# Mutating a minibinder against an archaeal polyketide cyclase

The target is a polyketide cyclase from a Nitrosopumilaceae archaeon.

Target sequence, possibly a single domain of the protein: MTITFEKFTSVQIEQVFDVATDFESFQNKMGNFFPSIRIISVRPNTTLVEEHINLAGKEMVVMAKHIIEKPTLHETFIVGGDAKGSHITENFQQTSNGTKITITVDFKSKGKMRLSGMFSKGKFENEFPKIYDKLILIAES

Starting binder sequence: SEKEERELFRKAFKENDDFWDEFWEAYKDLARHKPFSKHSKGGKGKASKEAEELLDKFEKAFLKAVRQ

The predicted pose of the binder on its target:
Amino acid sequence: MTITFEKFTSVQIEQVFDVATDFESFQNKMGNFFPSIRIISVRPNTTLVEEHINLAGKEMVVMAKHIIEKPTLHETFIVGGDAKGSHITENFQQTSNGTKITITVDFKSKGKMRLSGMFSKGKFENEFPKIYDKLILIAES
Amino acid sequence: SEKEERELFRKAFKENDDFWDEFWEAYKDLARHKPFSKHSKGGKGKASKEAEELLDKFEKAFLKAVRQ
């Protein structure tokens, strides 16, 4: 399934982008969404991360390849685990009063997630954007 | 170049699904026996040398296969 949504913040693009890509901090600052984060590899524009993700009480474990083109593009490719084949694109644009973030999610459910029907499109559309609401609160604090 | 490798990866991501399945299974087995440190100074998590070597091997094979 594919969803697209926008988020707005008064924070300047470089600052909000840095918060959005500081994966090591996610477990401590967004532990309700990311119960565990383990960095596998860090390279200049890519980071490979094992992520435990909780959406509305449903947990998944993924291996995510993050491509980072600062300060405007962050992509996440789920290369293993639950939701394998999923792709998230985060485009950051400077506005007159801060930053607009456009998020496109191509979400695939596989394995036990597919069998359980864990995420309907409506439920995913309601819950996934909440991660970005929290991220923005962190960047604004 | 790193930019060219990122573009190649983007094009090939869904076409090379089995490659990442093999890596994921090998990684889970390795991580079960040699857990990573949860705390690391310098802003990145600590991976075992074996996990990094496994990743390098798999990524090189992936890029080689995708280029051909």

All structures and effects on binding here are computed predictions, not measurements.

## The binder's loop and flanking helices

With G45R+E59K, in the binder's loop and helix 2, predicted binding comes out weaker than for the incumbent, the best design so far, which here is the starting sequence. The mutations add positive charge, but neither design has a reliable placement on the target, so no contact explains the loss.

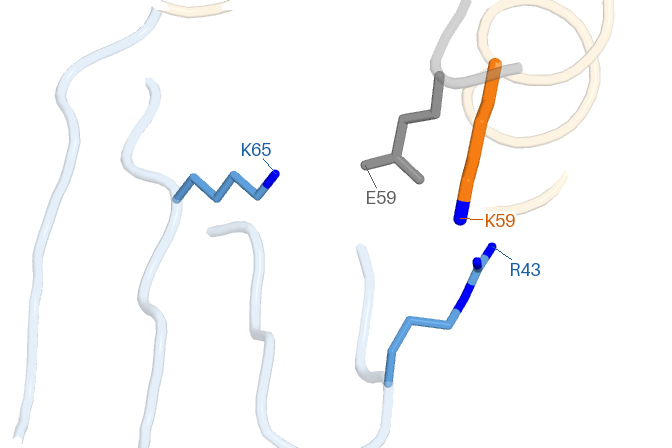
E59K near target R43 and K65, with the old side chain in gray, the new one in orange and target residues in blue. These views use one predicted model apiece and draw its polar contacts as dashes; only those that persist from model to model count as bonds in the text.

With E15P in helix 1, the binder is predicted to underperform the incumbent. Its position on the target remains uncertain. Proline lacks the backbone NH that a helix uses for hydrogen bonding, so it may disturb the binder's own fold.

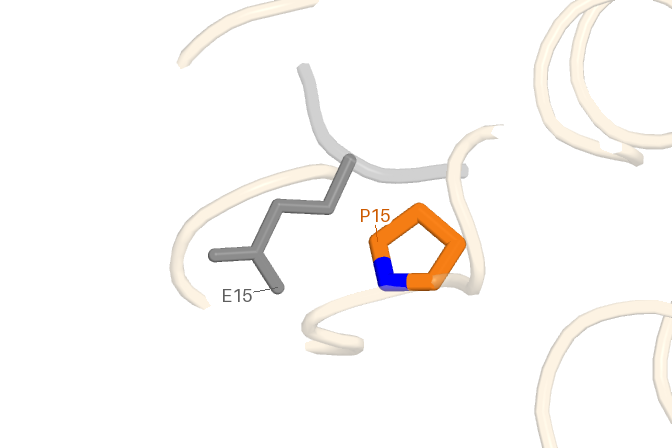
E15P, with the old binder overlaid on the new pose and no target residue near enough to draw.

With S40R in the loop, affinity will probably stay about the same. The arginine only grazes target Q27, apparently too little to matter, and the starting design remains the incumbent.

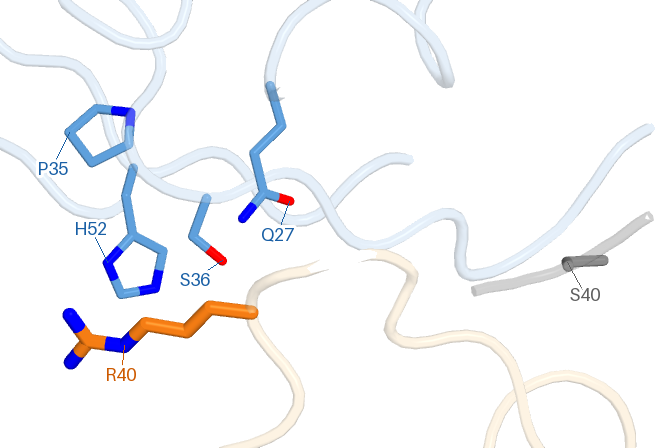
S40R with target Q27, P35, S36 and H52, the old binder overlaid on the new pose.

Given W24N+Y27R in helix 1, predicted binding drops. Polar side chains replace two aromatic ones, removing surface that could be buried, but without a trustworthy pose that explanation is a guess.

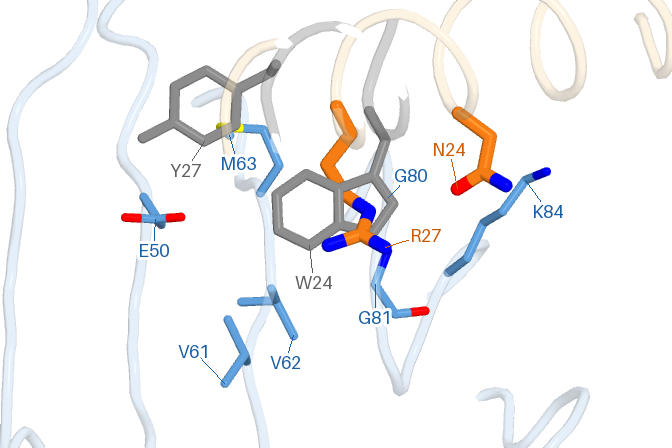
W24N+Y27R with target E50, V61, V62, M63, G80, G81 and K84.

## Where the helices meet the target's strands

With R6I+G42R, in helix 1 and the loop, computed binding comes out stronger than for the incumbent. The binder now takes up a definite position, with its I6 against T46 and I67 on the target's strands, while its R42 finds no lasting partner. Isoleucine plausibly suits this patch better than a charged arginine, although neither mutation is tested alone. Both are carried forward.

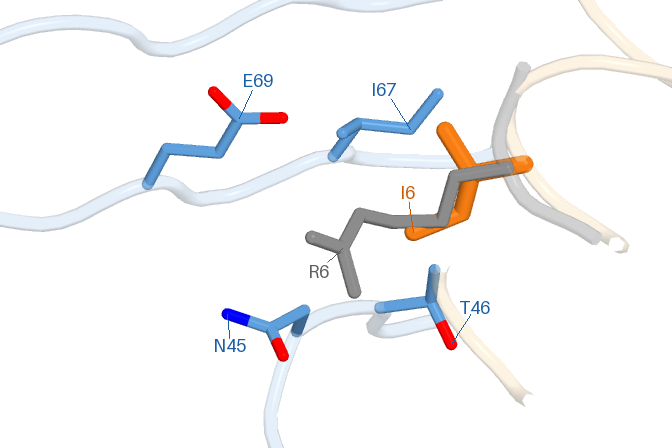
R6I with target N45, T46, I67 and E69.

With L55Y in helix 2, the binder is predicted to outperform the incumbent by a wide margin. The leucine rests on target L48, and the tyrosine keeps that contact while also reaching target S41. A larger ring with a polar tip seems well suited to this border between nonpolar and polar surface. Although binder F13 loses touch with target I78 and G85, this mutant becomes the incumbent.

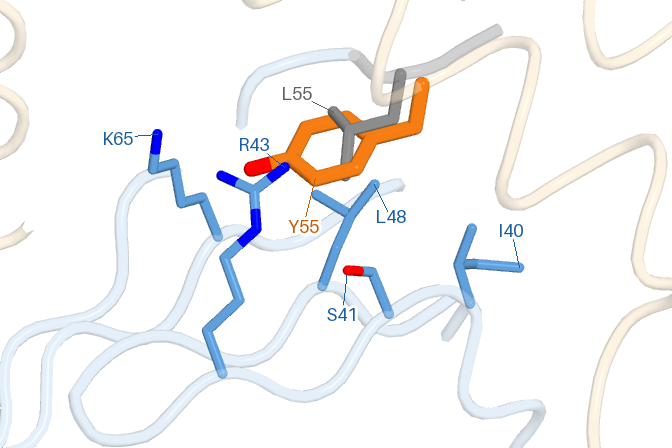
L55Y with target I40, S41, R43, L48 and K65.

## The first turns of helix 1

With E2T+F9M, affinity will probably fall steeply. In the incumbent, binder E2 lies against target P44 and N45 and hydrogen-bonds to the backbone of N45 and T46, as well as to T46 itself. Binder F9 sits among target K65, I67, F77 and V79. Neither replacement holds a steady contact, so a polar anchor and a hydrophobic one vanish together, and their costs cannot be separated here.

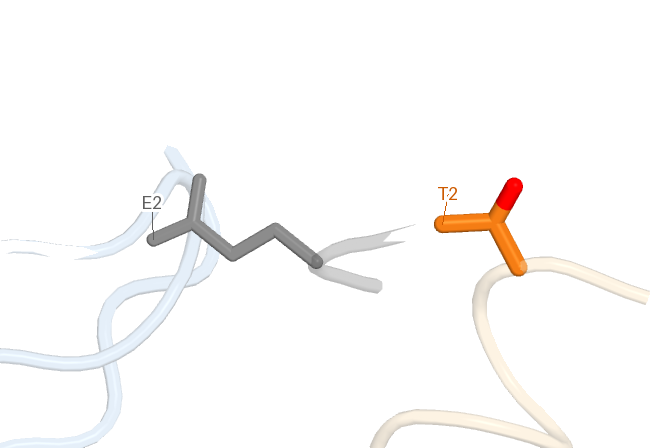
E2T, with the old binder overlaid on the new pose and no target residue within drawing range.

Given F9E+E59Q, modelled binding drops sharply. Binder E9 forms a salt bridge with target K65 but gives up the ring's hydrophobic packing. On helix 2, binder E59 pairs with target R43 and K65, whereas the neutral glutamine only brushes them. The new salt bridge appears to be poor compensation for these combined losses.

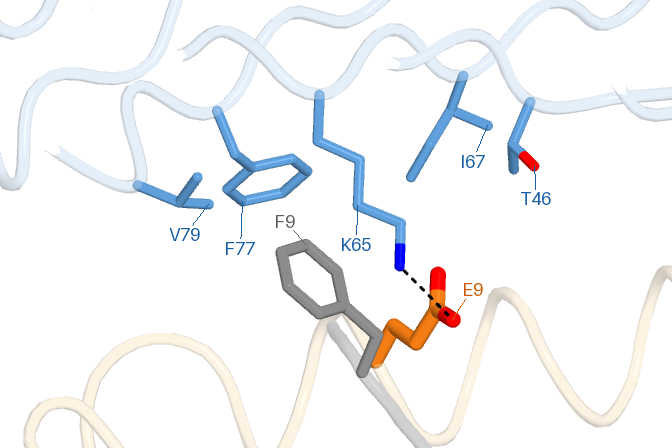
F9E with target T46, K65, I67, F77 and V79.

With E5I, predicted binding comes out weaker than for the incumbent. The glutamate makes only glancing contact with target R43, and the isoleucine has no consistent partner. Binder F13 regains target I78 and G85, and binder K14 pairs with target D106, yet the design loses ground. An acid near R43 may offer an attraction that a hydrophobic side chain cannot.

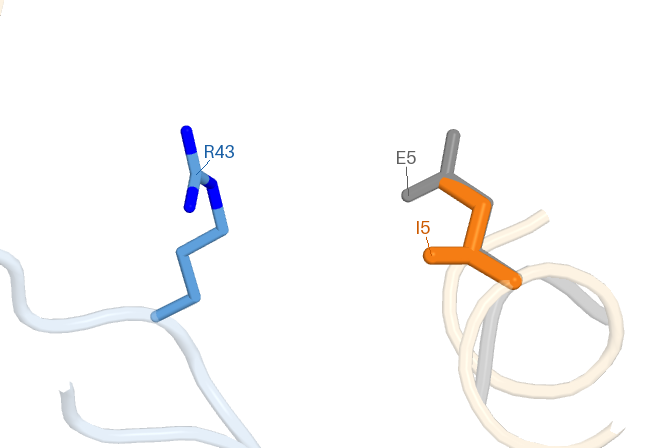
E5I beside target R43.

With F13M in place, the binder is expected to underperform the incumbent. Methionine rests on target F77 and V79 just as phenylalanine does, so local contacts do not explain the result. One turn along the helix, binder D17 loses its salt bridge to target K84, which may contribute.

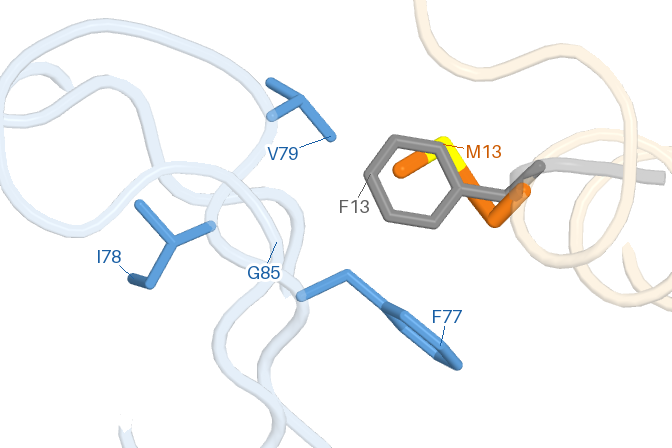
F13M with target F77, I78, V79 and G85.

With F13E, affinity will probably stay roughly unchanged. This is surprising, because the glutamate hardly reaches target F77 and V79. Taken with the methionine result, it suggests that hydrophobic contact at position 13 is a poor guide to the outcome. The incumbent keeps F13.

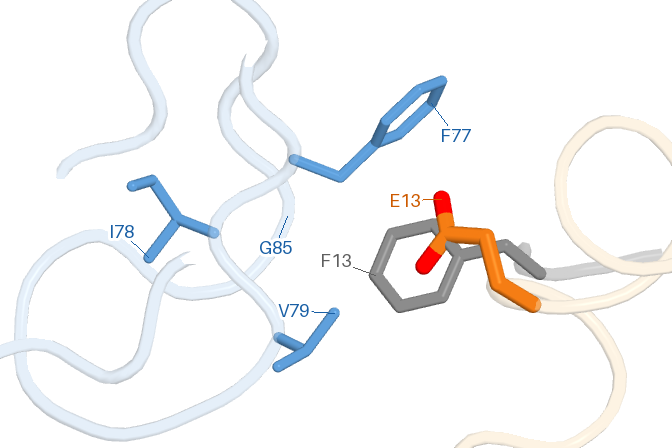
F13E with target F77, I78, V79 and G85.

## Aromatic and charged contacts along both helices

Given Y27F+Y55M, computed binding drops a long way. Binder Y27 packs against target I40, E50 and M63 and hydrogen-bonds to E50. Phenylalanine, lacking the hydroxyl, retains only M63. At binder position 55, methionine keeps target L48 but loses S41, reverting to the pattern seen with leucine. Either loss could be responsible, and the contacts picked up by binder F13 and K14 do not make up the difference.

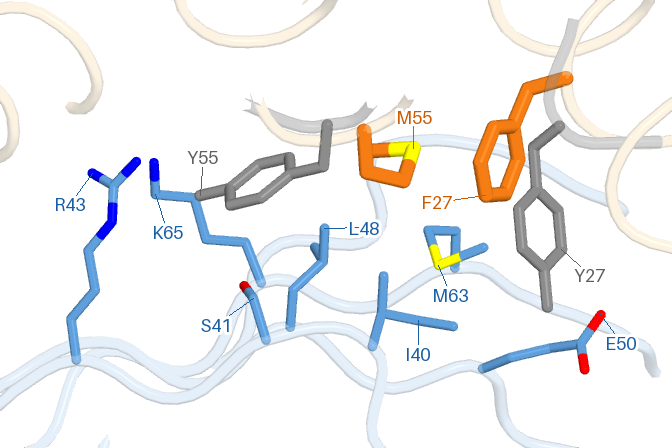
Y27F+Y55M with target I40, S41, R43, L48, E50, M63 and K65.

With F9M alone, predicted binding comes out far weaker than for the incumbent. Methionine still touches target K65 and F77 but misses I67 and V79. A flexible, unbranched chain apparently cannot cover this patch as a broad ring does. Since F9M is so costly by itself, the earlier E2T+F9M mutant says little about the worth of binder E2.

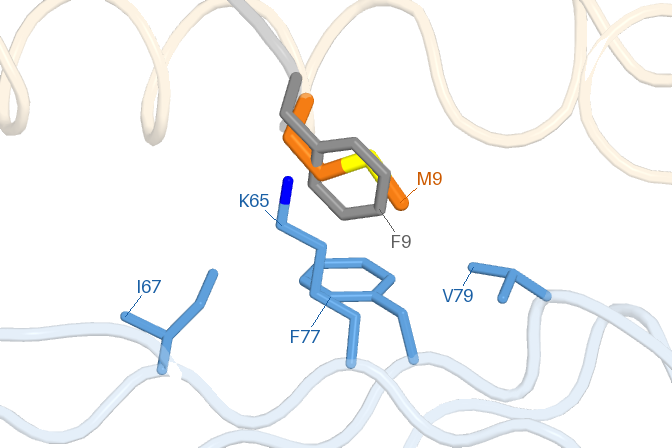
F9M with target K65, I67, F77 and V79.

With F13W+D56E in place, the binder is predicted to outperform the incumbent. The tryptophan keeps target F77 and V79 and extends to G85, where the absence of a side chain may leave room for it. On helix 2, binder D56 has a salt bridge with target R43 that dwindles to a light touch with E56, and binder E5 now pairs with that arginine.

Meanwhile, binder R10 stops packing against target F77, and binder K14 comes near the like-charged target K108. The gain cannot be assigned to either mutation, particularly as F13 also reaches G85 in several mutants that fare worse. Both mutations pass into the new incumbent.

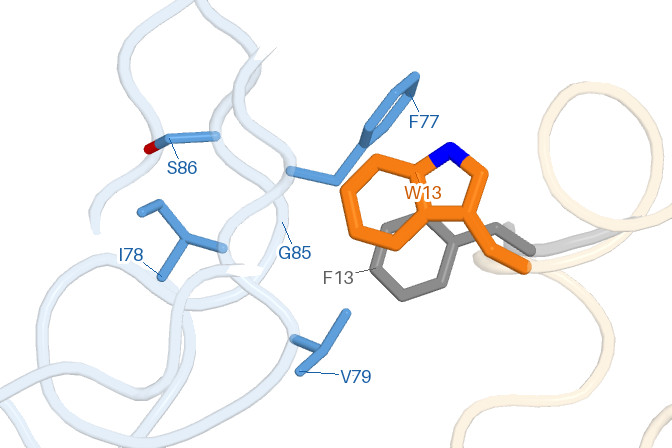
F13W with target F77, I78, V79, G85 and S86.

With F9K+E25D, both in helix 1, affinity will probably decrease greatly. The binder no longer settles into a dependable pose. Its E25 has no stable contact to lose, whereas its F9 covers target K65, F77 and V79. The likelier cause is therefore the lysine, which would put positive charge on a hydrophobic patch beside K65, though aspartate could also weaken the helix.

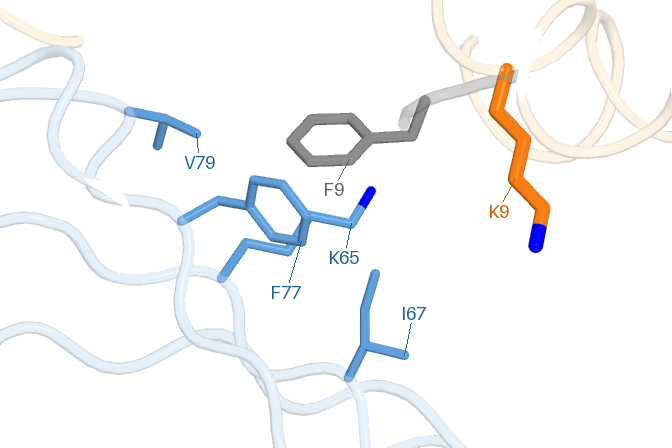
F9K with target K65, I67, F77 and V79, the mutant overlaid on the earlier design's pose.

Given E59D, modelled binding drops steeply. Glutamate bridges to both target R43 and K65, while aspartate, one methylene shorter, reaches only R43. Binder E7 also ends up near the like-charged target E69, and binder Y27 stops packing against target E50. The charge at position 59 is unchanged, so reach appears to matter too.

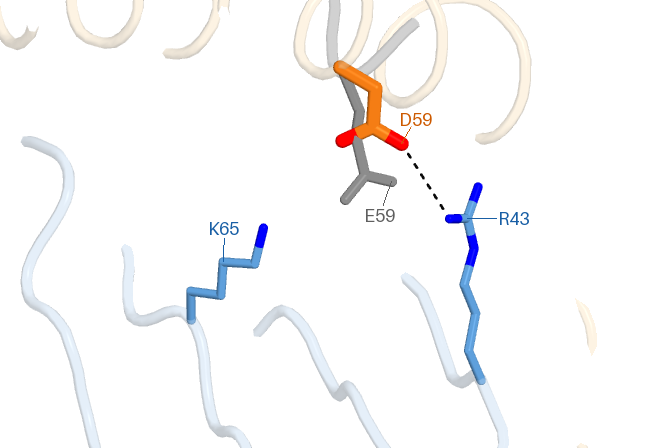
E59D with target R43 and K65.

With Y27V, predicted binding comes out much weaker than for the incumbent. The small valine keeps none of the tyrosine's contacts with target I40, E50 and M63. Binder F23 also lifts off target L48 and M63, while binder W24 picks up target V79 and K84. This rearrangement suggests that the tyrosine helps seat the whole end of helix 1.

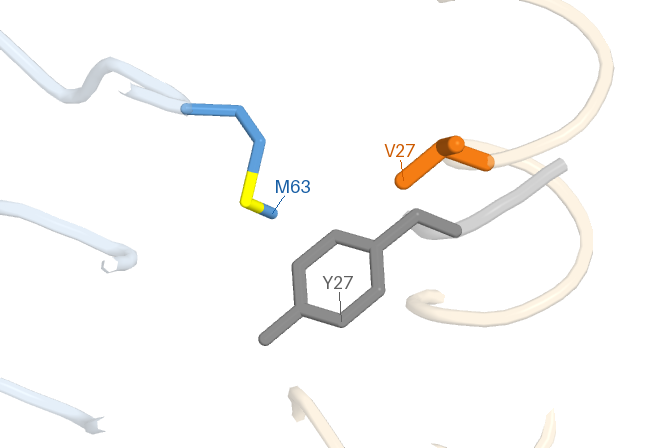
Y27V near target M63, with the old binder overlaid on the new pose.

With Y27R+R42Y in place, the binder is expected to underperform the incumbent. Its R27 forms a salt bridge with target E50, but loses the packing on I40 and M63 and sits near the positive R38. In the loop, binder R42 has no regular partner, whereas Y42 makes a backbone hydrogen bond with target R38. The loss is milder than with valine, perhaps because E50 stays engaged, though the loop mutation may also play a part.

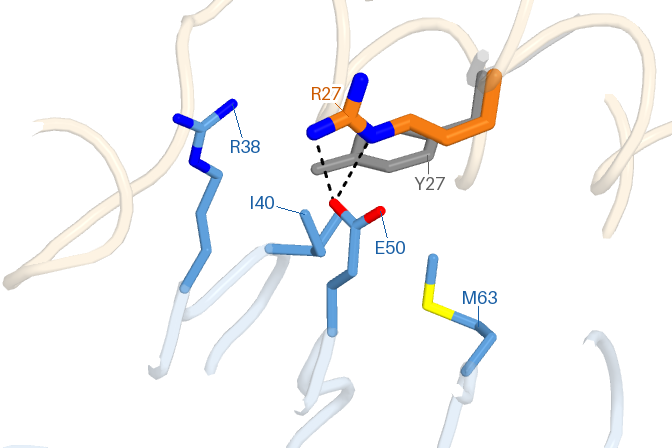
Y27R with target R38, I40, E50 and M63.

## The interface as a whole

The best design overall carries R6I+F13W+G42R+L55Y+D56E. It has a confidently modelled interface and is predicted to bind far better than the starting design.

Final binder sequence: SEKEEIELFRKAWKENDDFWDEFWEAYKDLARHKPFSKHSKRGKGKASKEAEELYEKFEKAFLKAVRQ

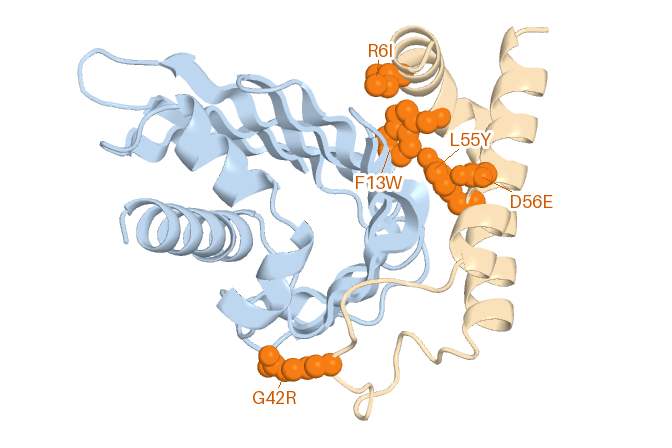
The final complex, with the target in pale blue, the binder in pale orange and side chains that differ from the start as orange spheres.

The predictions favor a binder that lays aromatic side chains across the target's strands. The clearest cases, each supported by a single mutation, are phenylalanine at binder position 9 over target K65, F77 and V79, tyrosine at 27 against I40 and M63 with a hydrogen bond to E50, and tyrosine at 55 spanning S41 and L48. Isoleucine at 6, on target I67, and tryptophan at 13 fit this picture, but each arrives with a second mutation. Binder W20, F23 and W24 extend the modelled packing over target V79, L48 and M63.

Around this core, the predictions favor acids facing the target's basic residues, above all a glutamate at binder position 59 that reaches both R43 and K65, and also one at 5 near R43. Other polar contacts are modelled but never tested singly: binder E2 with target N45 and T46, binder R10 with target E69 and E75, binder D17 and D21 with target K84, and the backbone of binder G45 and A47 with target I39.

The predictions argue against shrinking the rings at 9, 27 and 55, trading those at 9 or 27 for a charged side chain, shortening or neutralizing the acid at 59, making position 5 hydrophobic, or putting proline in the middle of helix 1.